The target is single-stranded DNA-binding protein from Pasteurellaceae, or possibly one domain of it.

Target sequence: MKDLSNYLLKVEILPDSKVVERSGVSEKTGKEWHIKTQQAYIHLGKPYPSEFKIKVPDGSEPYPEGFYYLHPLSFKVSSYLDNIQLNDIVLIPVDEY

Starting minibinder sequence: SMEEMIREILEFIRENLGEEYARAFENQLRKYEEKGNESMSLEQFLRIWATFAIGEVLERRSQ

Predicted structure:
Amino acid sequence: MKDLSNYLLKVEILPDSKVVERSGVSEKTGKEWHIKTQQAYIHLGKPYPSEFKIKVPDGSEPYPEGFYYLHPLSFKVSSYLDNIQLNDIVLIPVDEY
Amino acid sequence: SMEEMIREILEFIRENLGEEYARAFENQLRKYEEKGNESMSLEQFLRIWATFAIGEVLERRSQ
Repeated sequence: MKDLSNYLLKVEILPDSKVVERSGVSEKTGKEWHIKTQQAYIHLGKPYPSEFKIKVPDGSEPYPEGFYYLHPLSFKVSSYLDNIQLNDIVLIPVDEY
Repeated sequence: SMEEMIREILEFIRENLGEEYARAFENQLRKYEEKGNESMSLEQFLRIWATFAIGEVLERRSQ
């Protein structure tokens, strides 16, 4: 049986990947907002990996450093399967595969 | 070659997920080629499908 592991989209959490919290008060509504994100990198076959950020729910642990595969539920695919977008990102550690 | 990559992905999907998934992959590849989509390269399209297929197999095996 052929293994497709060489074709996977890979995501990397670096040792210096930061968890950043930002908060403020909306000028329009006066409501407080709070966002917590973790820096990650996705490898698309280009010379440099692409940076993106993963939402970290309050009270949750960020992903430890290492290599991951992107879970298929991380994509939102249109009902016609003709538009693929990142949605709620979920990472699978390489060891569980 | 991209043709070999397509064949490997299709065979994996057919063998592990069945004909319905295989036909869906083939249909989406044809639509991608007909539209000439510039926002995503063929290689990126194929890697997304490979990632999706492996995830489906892992979910089935975790039962």

Every structure and change in binding described here is a computational prediction, not an experimental observation.

## Mutant 1: I54S

I54 sits in the binder's third helix. Its contacts are unknown, because the starting design cannot be placed reliably on the target. Does I54S make this a weaker binder?

Prediction: No, a far stronger one. The new serine hydrogen-bonds to target Y97, which suggests that a small polar side chain suits this spot better than a bulky, greasy one. This mutant becomes the running best.

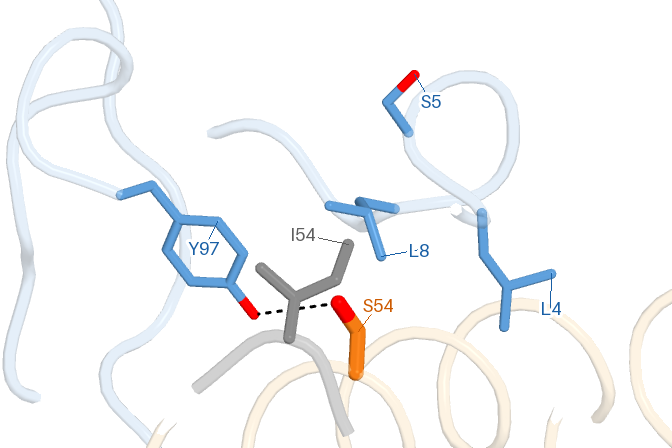
I54S beside target L4, S5, L8 and Y97, with the old side chain in gray, the new one in orange and target residues in blue. In every panel, a dashed line is a polar contact in that particular model; the text follows the consensus of the predictions, so the two can differ.

## Mutant 2: F52L

Binder F52, also in helix 3, rests against a hydrophobic patch formed by target F75, V77 and I84. What does F52L do to the strength of the complex?

Prediction: It weakens it greatly, leaving no trustworthy binding pose. Leucine is still hydrophobic, but it probably cannot cover the patch as a broad aromatic ring does. F52 stays.

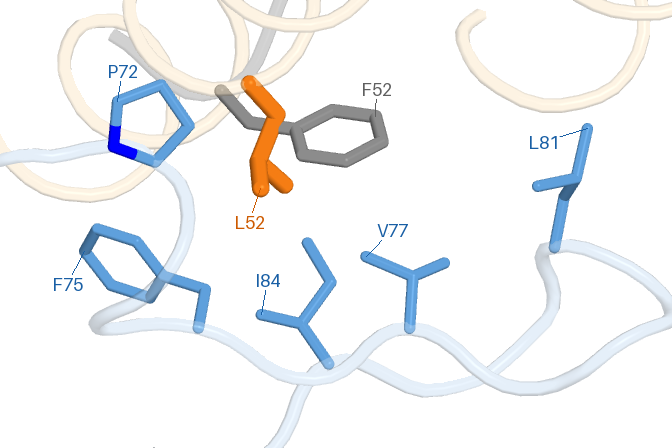
F52L near target F75, V77 and I84.

## Mutant 3: R61V

Near the end of helix 3, binder R61 only grazes target M1. Is R61V expected to improve on the running best?

Prediction: No, it is a step backward. Valine makes no lasting contact with the target. Arginine's reach or its greater tendency to form a helix may matter, though so faint a contact explains little. R61 is kept.

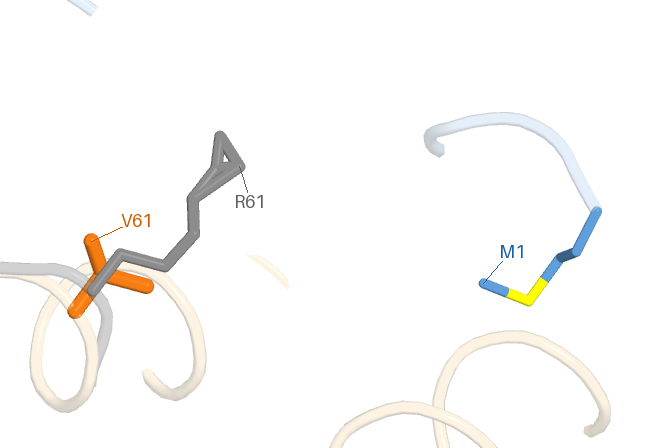
R61V and target M1.

## Mutant 4: F52E

This mutation puts an acid in place of the binder's ring against target F75, V77 and I84. Should we worry that F52E might wreck binding?

Prediction: Yes, binding is expected to be far worse, and the binder no longer settles into a clear position. Burying a negative charge among hydrophobic side chains is probably too costly. The mutation is dropped.

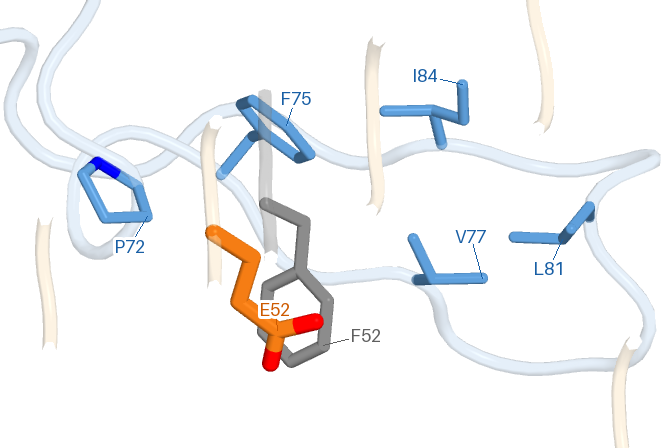
F52E near target F75, V77 and I84.

## Mutant 5: E8D

In helix 1, binder E8 lies against target Y7 and hydrogen-bonds to it. Does E8D undermine what the running best already does well?

Prediction: No, it builds on it. Aspartate keeps both interactions and adds a salt bridge to target K2. The shorter side chain seems to put the same charge in a better place to meet the lysine. E8D joins I54S in the running best.

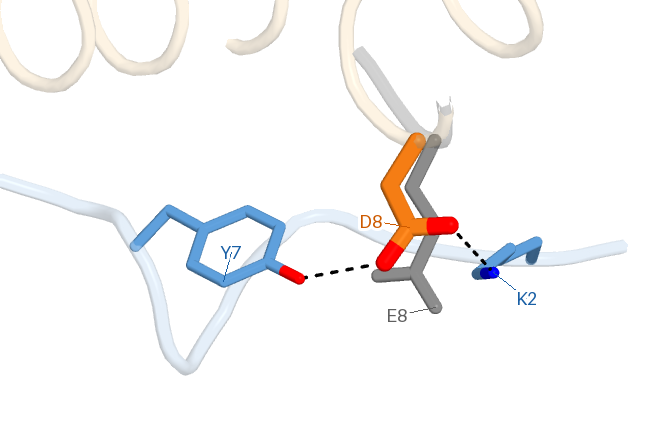
E8D with target K2 and Y7.

## Mutant 6: I9M, E43W and R47M

Binder I9, in helix 1, brushes target L4 and Y7, while E43, in helix 3, brushes target L44 and G45. A turn along, binder R47 hydrogen-bonds to the backbone of target N6, Y7 and L44, and lies against Y7, L9 and L44. How should I9M, E43W and R47M together compare with the running best?

Prediction: Binding is likely to be severely impaired, and no dependable pose emerges. Methionine cannot supply arginine's side-chain hydrogen bonds, making R47M a natural suspect, but the other mutations could share the blame. None is kept.

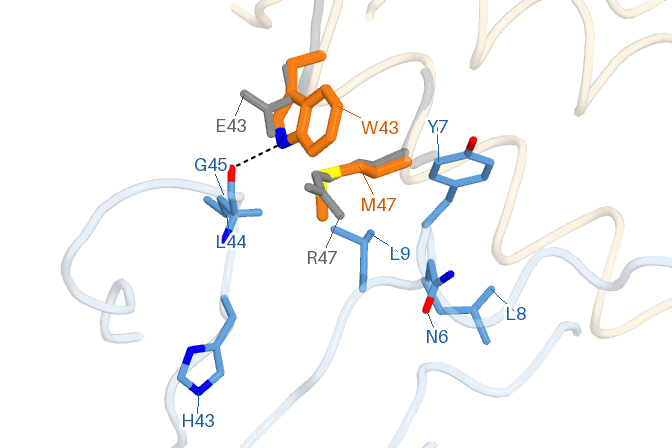
R47M and E43W near target N6, Y7, L9, L44 and G45.

## Mutant 7: F12W, R47L and F52T

Binder F12, in helix 1, touches target D3 and L4. R47 holds the target's backbone at N6, Y7 and L44, and F52 covers the target's F75 patch. Do F12W, R47L and F52T make a weaker binder?

Prediction: Yes, a much weaker one, with no convincing placement on the target. Losing arginine's hydrogen bonds and the ring at position 52 plausibly removes key anchors, though the individual effects cannot be separated. The running best stands.

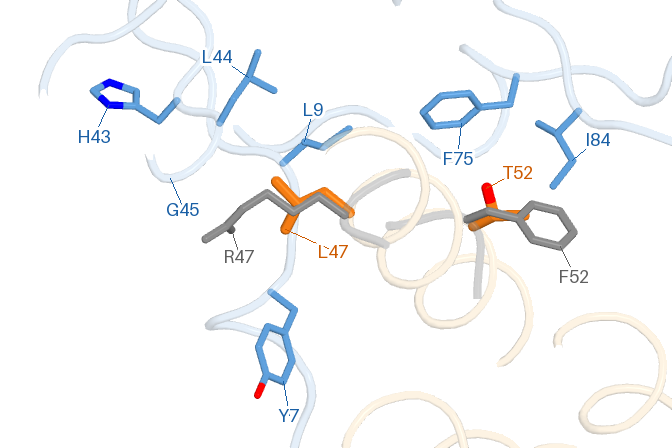
R47L and F52T with target Y7, L9, L44, F75 and I84.

## Mutant 8: T51S, F52Y and L58Y

In helix 3, binder T51 hydrogen-bonds to the backbone of target L9 and touches L9, L70 and F75. F52 sits on the target's F75 patch, and L58 meets target Y97. What do T51S, F52Y and L58Y do to the strength of the complex?

Prediction: They strengthen it. S51 loses touch with target L70 but keeps its other contacts, Y52 covers the same patch, and Y58 reaches target P72 and I92 as well as Y97. The larger ring at 58 may help by covering more surface, although no mutation is tested alone. All three are carried forward.

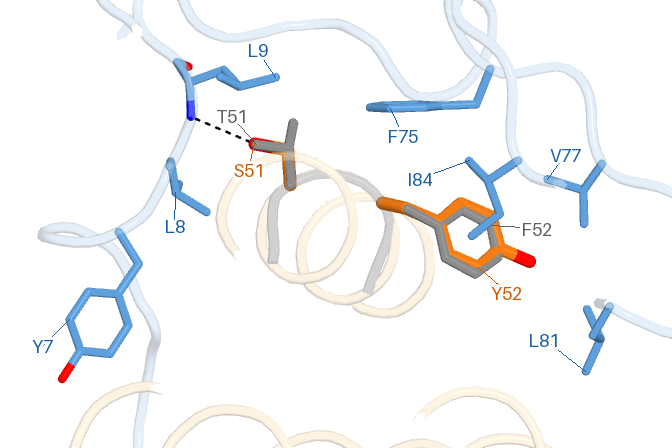
T51S and F52Y beside target L9, F75, V77 and I84.

## Mutant 9: E4R, E56L and E59V

Binder E4, in helix 1, skims target Y7. In helix 3, E56 has no consistent partner and E59 leans on target P72. Is the mutant with E4R, E56L and E59V an improvement on the running best?

Prediction: Yes, an improvement. R4 still only skims target Y7, but L56 now meets target P72, and V59 touches both H71 and P72. Binder I48 gains contact with target F75 and I84, while Q44 leaves target L44 and Y58 leaves target P72. Nonpolar side chains plausibly suit the proline ring better than glutamates do, though the change in overall charge could also contribute. All three enter the running best.

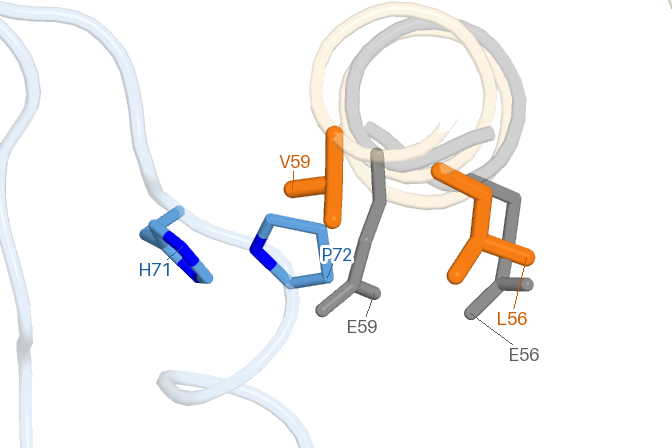
E59V and E56L beside target H71 and P72.

## Mutant 10: D8E, F12Y and Q28L

Binder D8 forms a salt bridge with target K2 and a hydrogen bond with Y7. F12 rests on target L4, and Q28, in helix 2, on target D82. Is there reason to fear that D8E, F12Y and Q28L will spoil binding?

Prediction: No, they seem to leave it about the same. E8 keeps its bond to target Y7 but loses the salt bridge. Meanwhile Y12 adds target D3, L28 adds target L81, and binder I9 settles against target Y7. Gains may offset the loss, or each change may matter little. The running best is unchanged.

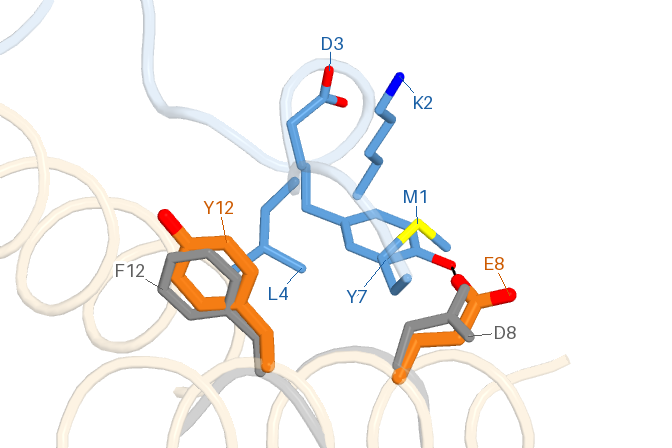
D8E and F12Y near target K2, D3, L4 and Y7.

## Mutant 11: F12K

Here the binder's F12 ring, which lies against target L4, is exchanged for a flexible, charged side chain. Does F12K undercut the running best?

Prediction: No, it keeps pace. K12 touches target M1 and L4, and binder S54 picks up target L8. Lysine's long carbon stem can probably stand in for the ring. With no clear gain, F12 stays.

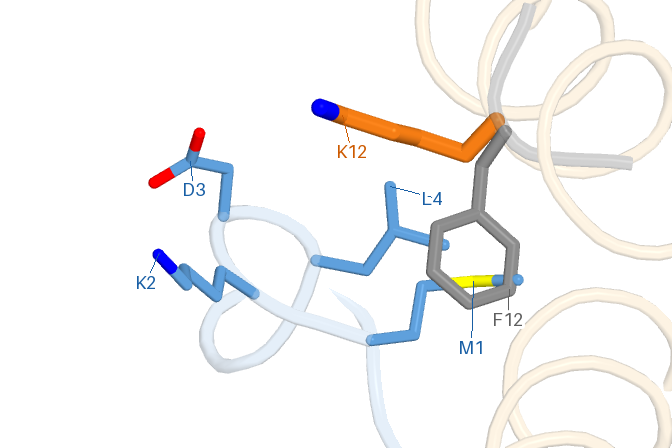
F12K with target M1, K2, D3 and L4.

## Mutant 12: R47G, Y58E and V59A

In the running best, R47 hydrogen-bonds to the backbone of target N6 and Y7 and lies against Y7 and L9. Y58 touches target I92 and Y97, and V59 touches target H71 and P72. What is the expected outcome of R47G, Y58E and V59A?

Prediction: Binding is likely far poorer than in the running best. G47 hardly reaches target Y7 and L9, E58 retains only target Y97, and A59 has no stable contact. Binder L56 also slips off target P72, although Q44 regains target L44. Thinning the interface at both ends of this stretch of helix probably explains the drop. The mutant is set aside.

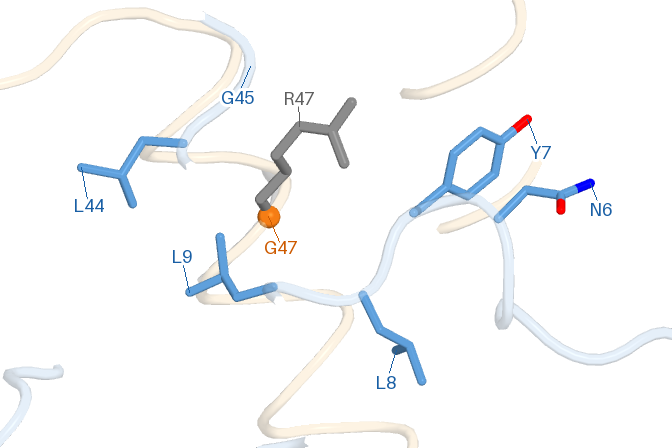
R47G near target N6, Y7 and L9.

## Mutant 13: R47Y, G55V and V59K

Binder G55 makes a backbone hydrogen bond to target Y97. It lies in helix 3 between R47, which holds the target's N6 and Y7 backbone, and V59, which meets target H71 and P72. Do R47Y, G55V and V59K weaken the binder?

Prediction: Yes, greatly, and its position on the target becomes uncertain. Tyrosine may fail to reproduce arginine's bonds, valine may crowd the space glycine leaves open, and lysine may suit the proline poorly. Any of these could be responsible, and none is kept.

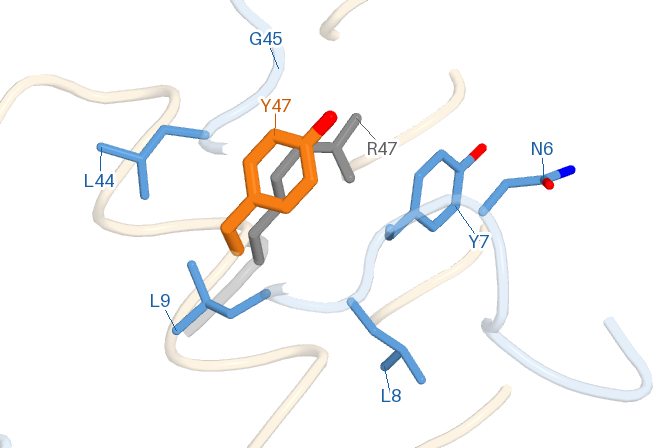
R47Y near target N6, Y7 and L9.

## Mutant 14: L56I

Binder L56 sits against target P72, and isoleucine is the same size with different branching. What does L56I do to the strength of the complex?

Prediction: Nothing notable. I56 touches the same proline, suggesting that this contact does not depend on leucine's exact shape. L56 remains.

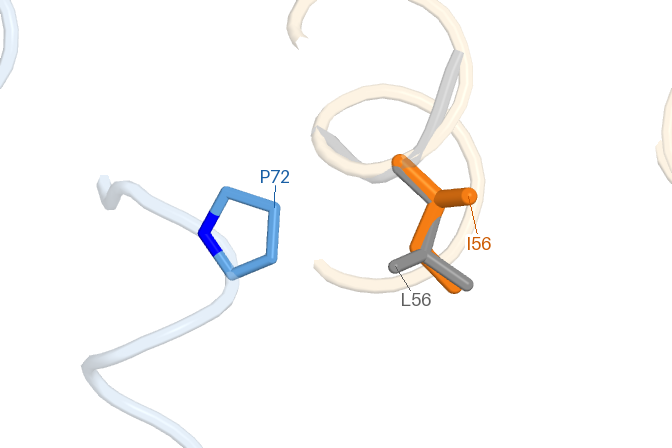
L56I beside target P72.

## Mutant 15: A24Q, R47P and R61M

Binder A24, in helix 2, touches target L81. R47 bonds to the target's N6 and Y7 backbone, and R61 now rests on target M1. Would A24Q, R47P and R61M improve on the running best?

Prediction: No, they set it back. Q24 only grazes target V77, P47 keeps target L9 but loses the hydrogen bonds, and M61 has no steady partner. Elsewhere, binder Y21 loses target L81, K31 gains target D82, Y52 gains target P72, and Y58 hydrogen-bonds to the backbone of target E96.

Losing the arginine contacts and putting proline in a helix are both plausible costs. The new contacts may explain why the decline is milder than in the other R47 mutants. The running best stands.

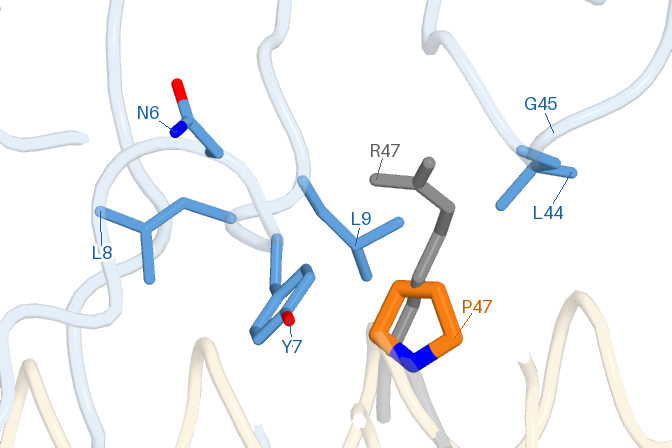
R47P near target N6, Y7 and L9.

## Mutant 16: E11Q, Y52F and L56F

Binder E11, in helix 1, makes glancing contact with target K2. Y52 covers target F75, V77 and I84, and L56 meets target P72. Should we be concerned about what E11Q, Y52F and L56F do to binding?

Prediction: Yes, it is expected to worsen. F52 covers the same patch, but Q11 only brushes target M1 and F56 scarcely meets target P72. Binder I48 loses target I84, while E20, Q44 and S54 gain target L81, L44 and L8, respectively. Looser packing or the missing tyrosine hydroxyl could matter, but these mixed changes point to no single cause. None is carried forward.

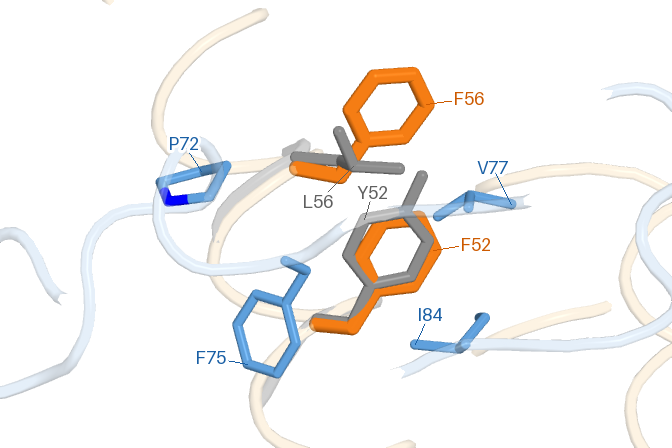
Y52F and L56F with target P72, F75, V77 and I84.

## Mutant 17: L56W

This mutation gives binder position 56, where leucine touches target P72, a much larger side chain. Does L56W undermine what the running best does well?

Prediction: No, it holds level. W56 still lies against the proline, and binder Q28 gains contact with target L81 and N83, including a hydrogen bond to the L81 backbone. There seems to be room for bulk here, though the extra contacts bring no clear benefit. L56 is retained.

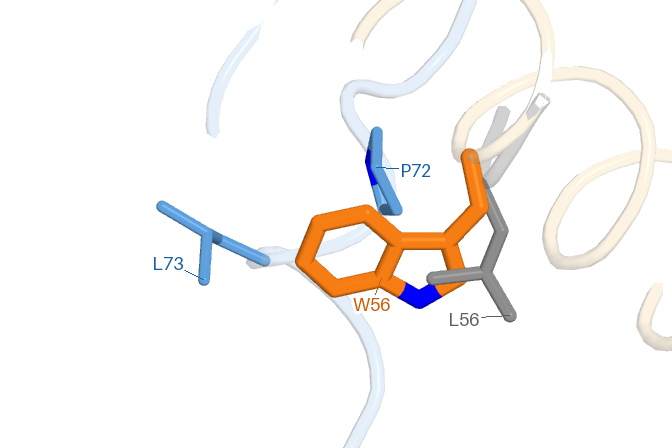
L56W beside target P72 and L73.

## Mutant 18: S54F

Binder S54 hydrogen-bonds to target Y97 through both its side chain and its backbone. How is S54F expected to bind relative to the running best?

Prediction: Likely less well. F54 presses against target L4, L8 and Y97, but serine's hydrogen bonds disappear, as does the backbone bond from binder G55 to Y97. As with the original isoleucine, hydrophobic bulk seems a poor substitute for a close polar contact. S54 stays.

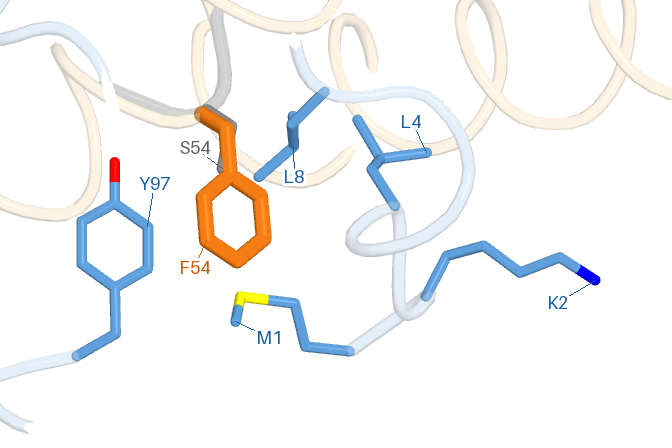
S54F near target L4, L8 and Y97.

## The best design

The best design overall is mutant 9, which carries E4R, E8D, T51S, F52Y, I54S, E56L, L58Y and E59V. It is predicted to bind far better than the starting design, and its interface is modelled with confidence.

Final sequence: SMERMIRDILEFIRENLGEEYARAFENQLRKYEEKGNESMSLEQFLRIWASYASGLVYVRRSQ

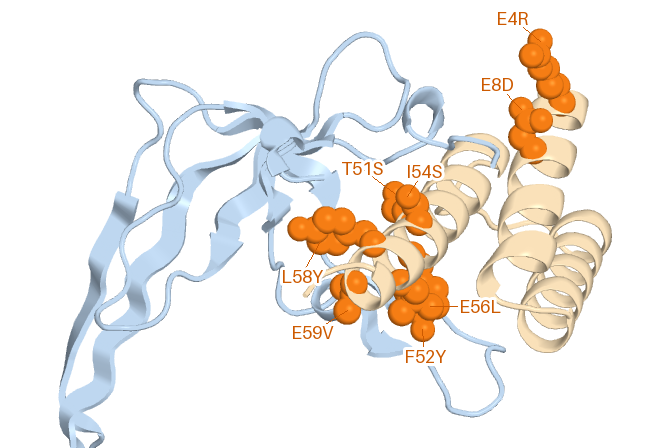
The final complex, with the target in pale blue, the binder in pale orange and side chains that differ from the start as orange spheres.

## What this target wants

The predictions favor an interface built around binder helix 3. The clearest preferences, each backed by single mutations, are a small polar serine at 54 to hydrogen-bond with target Y97, and an aromatic ring at 52 to cover target F75, V77 and I84. Binder I48 and W49 extend that hydrophobic contact, while S51 and G55 add hydrogen bonds.

Arginine appears favored at 47, where it reaches the target's N6 and Y7 backbone. Every mutant replacing it fares worse, though all carry other mutations too. Further along, the predictions favor arginine over valine at 61. Grouped mutations support tyrosine at 58, against target I92 and Y97, and nonpolar side chains at 56 and 59, around target P72.

In helix 1, aspartate at 8 is favored for pairing with target K2 and Y7. There is room to vary binder position 12, which accepts lysine, and position 56, where leucine, isoleucine and tryptophan perform alike. The predictions argue against bulky hydrophobic residues at 54, leucine or an acid at 52, and combinations that give up the hydrogen bonds of R47.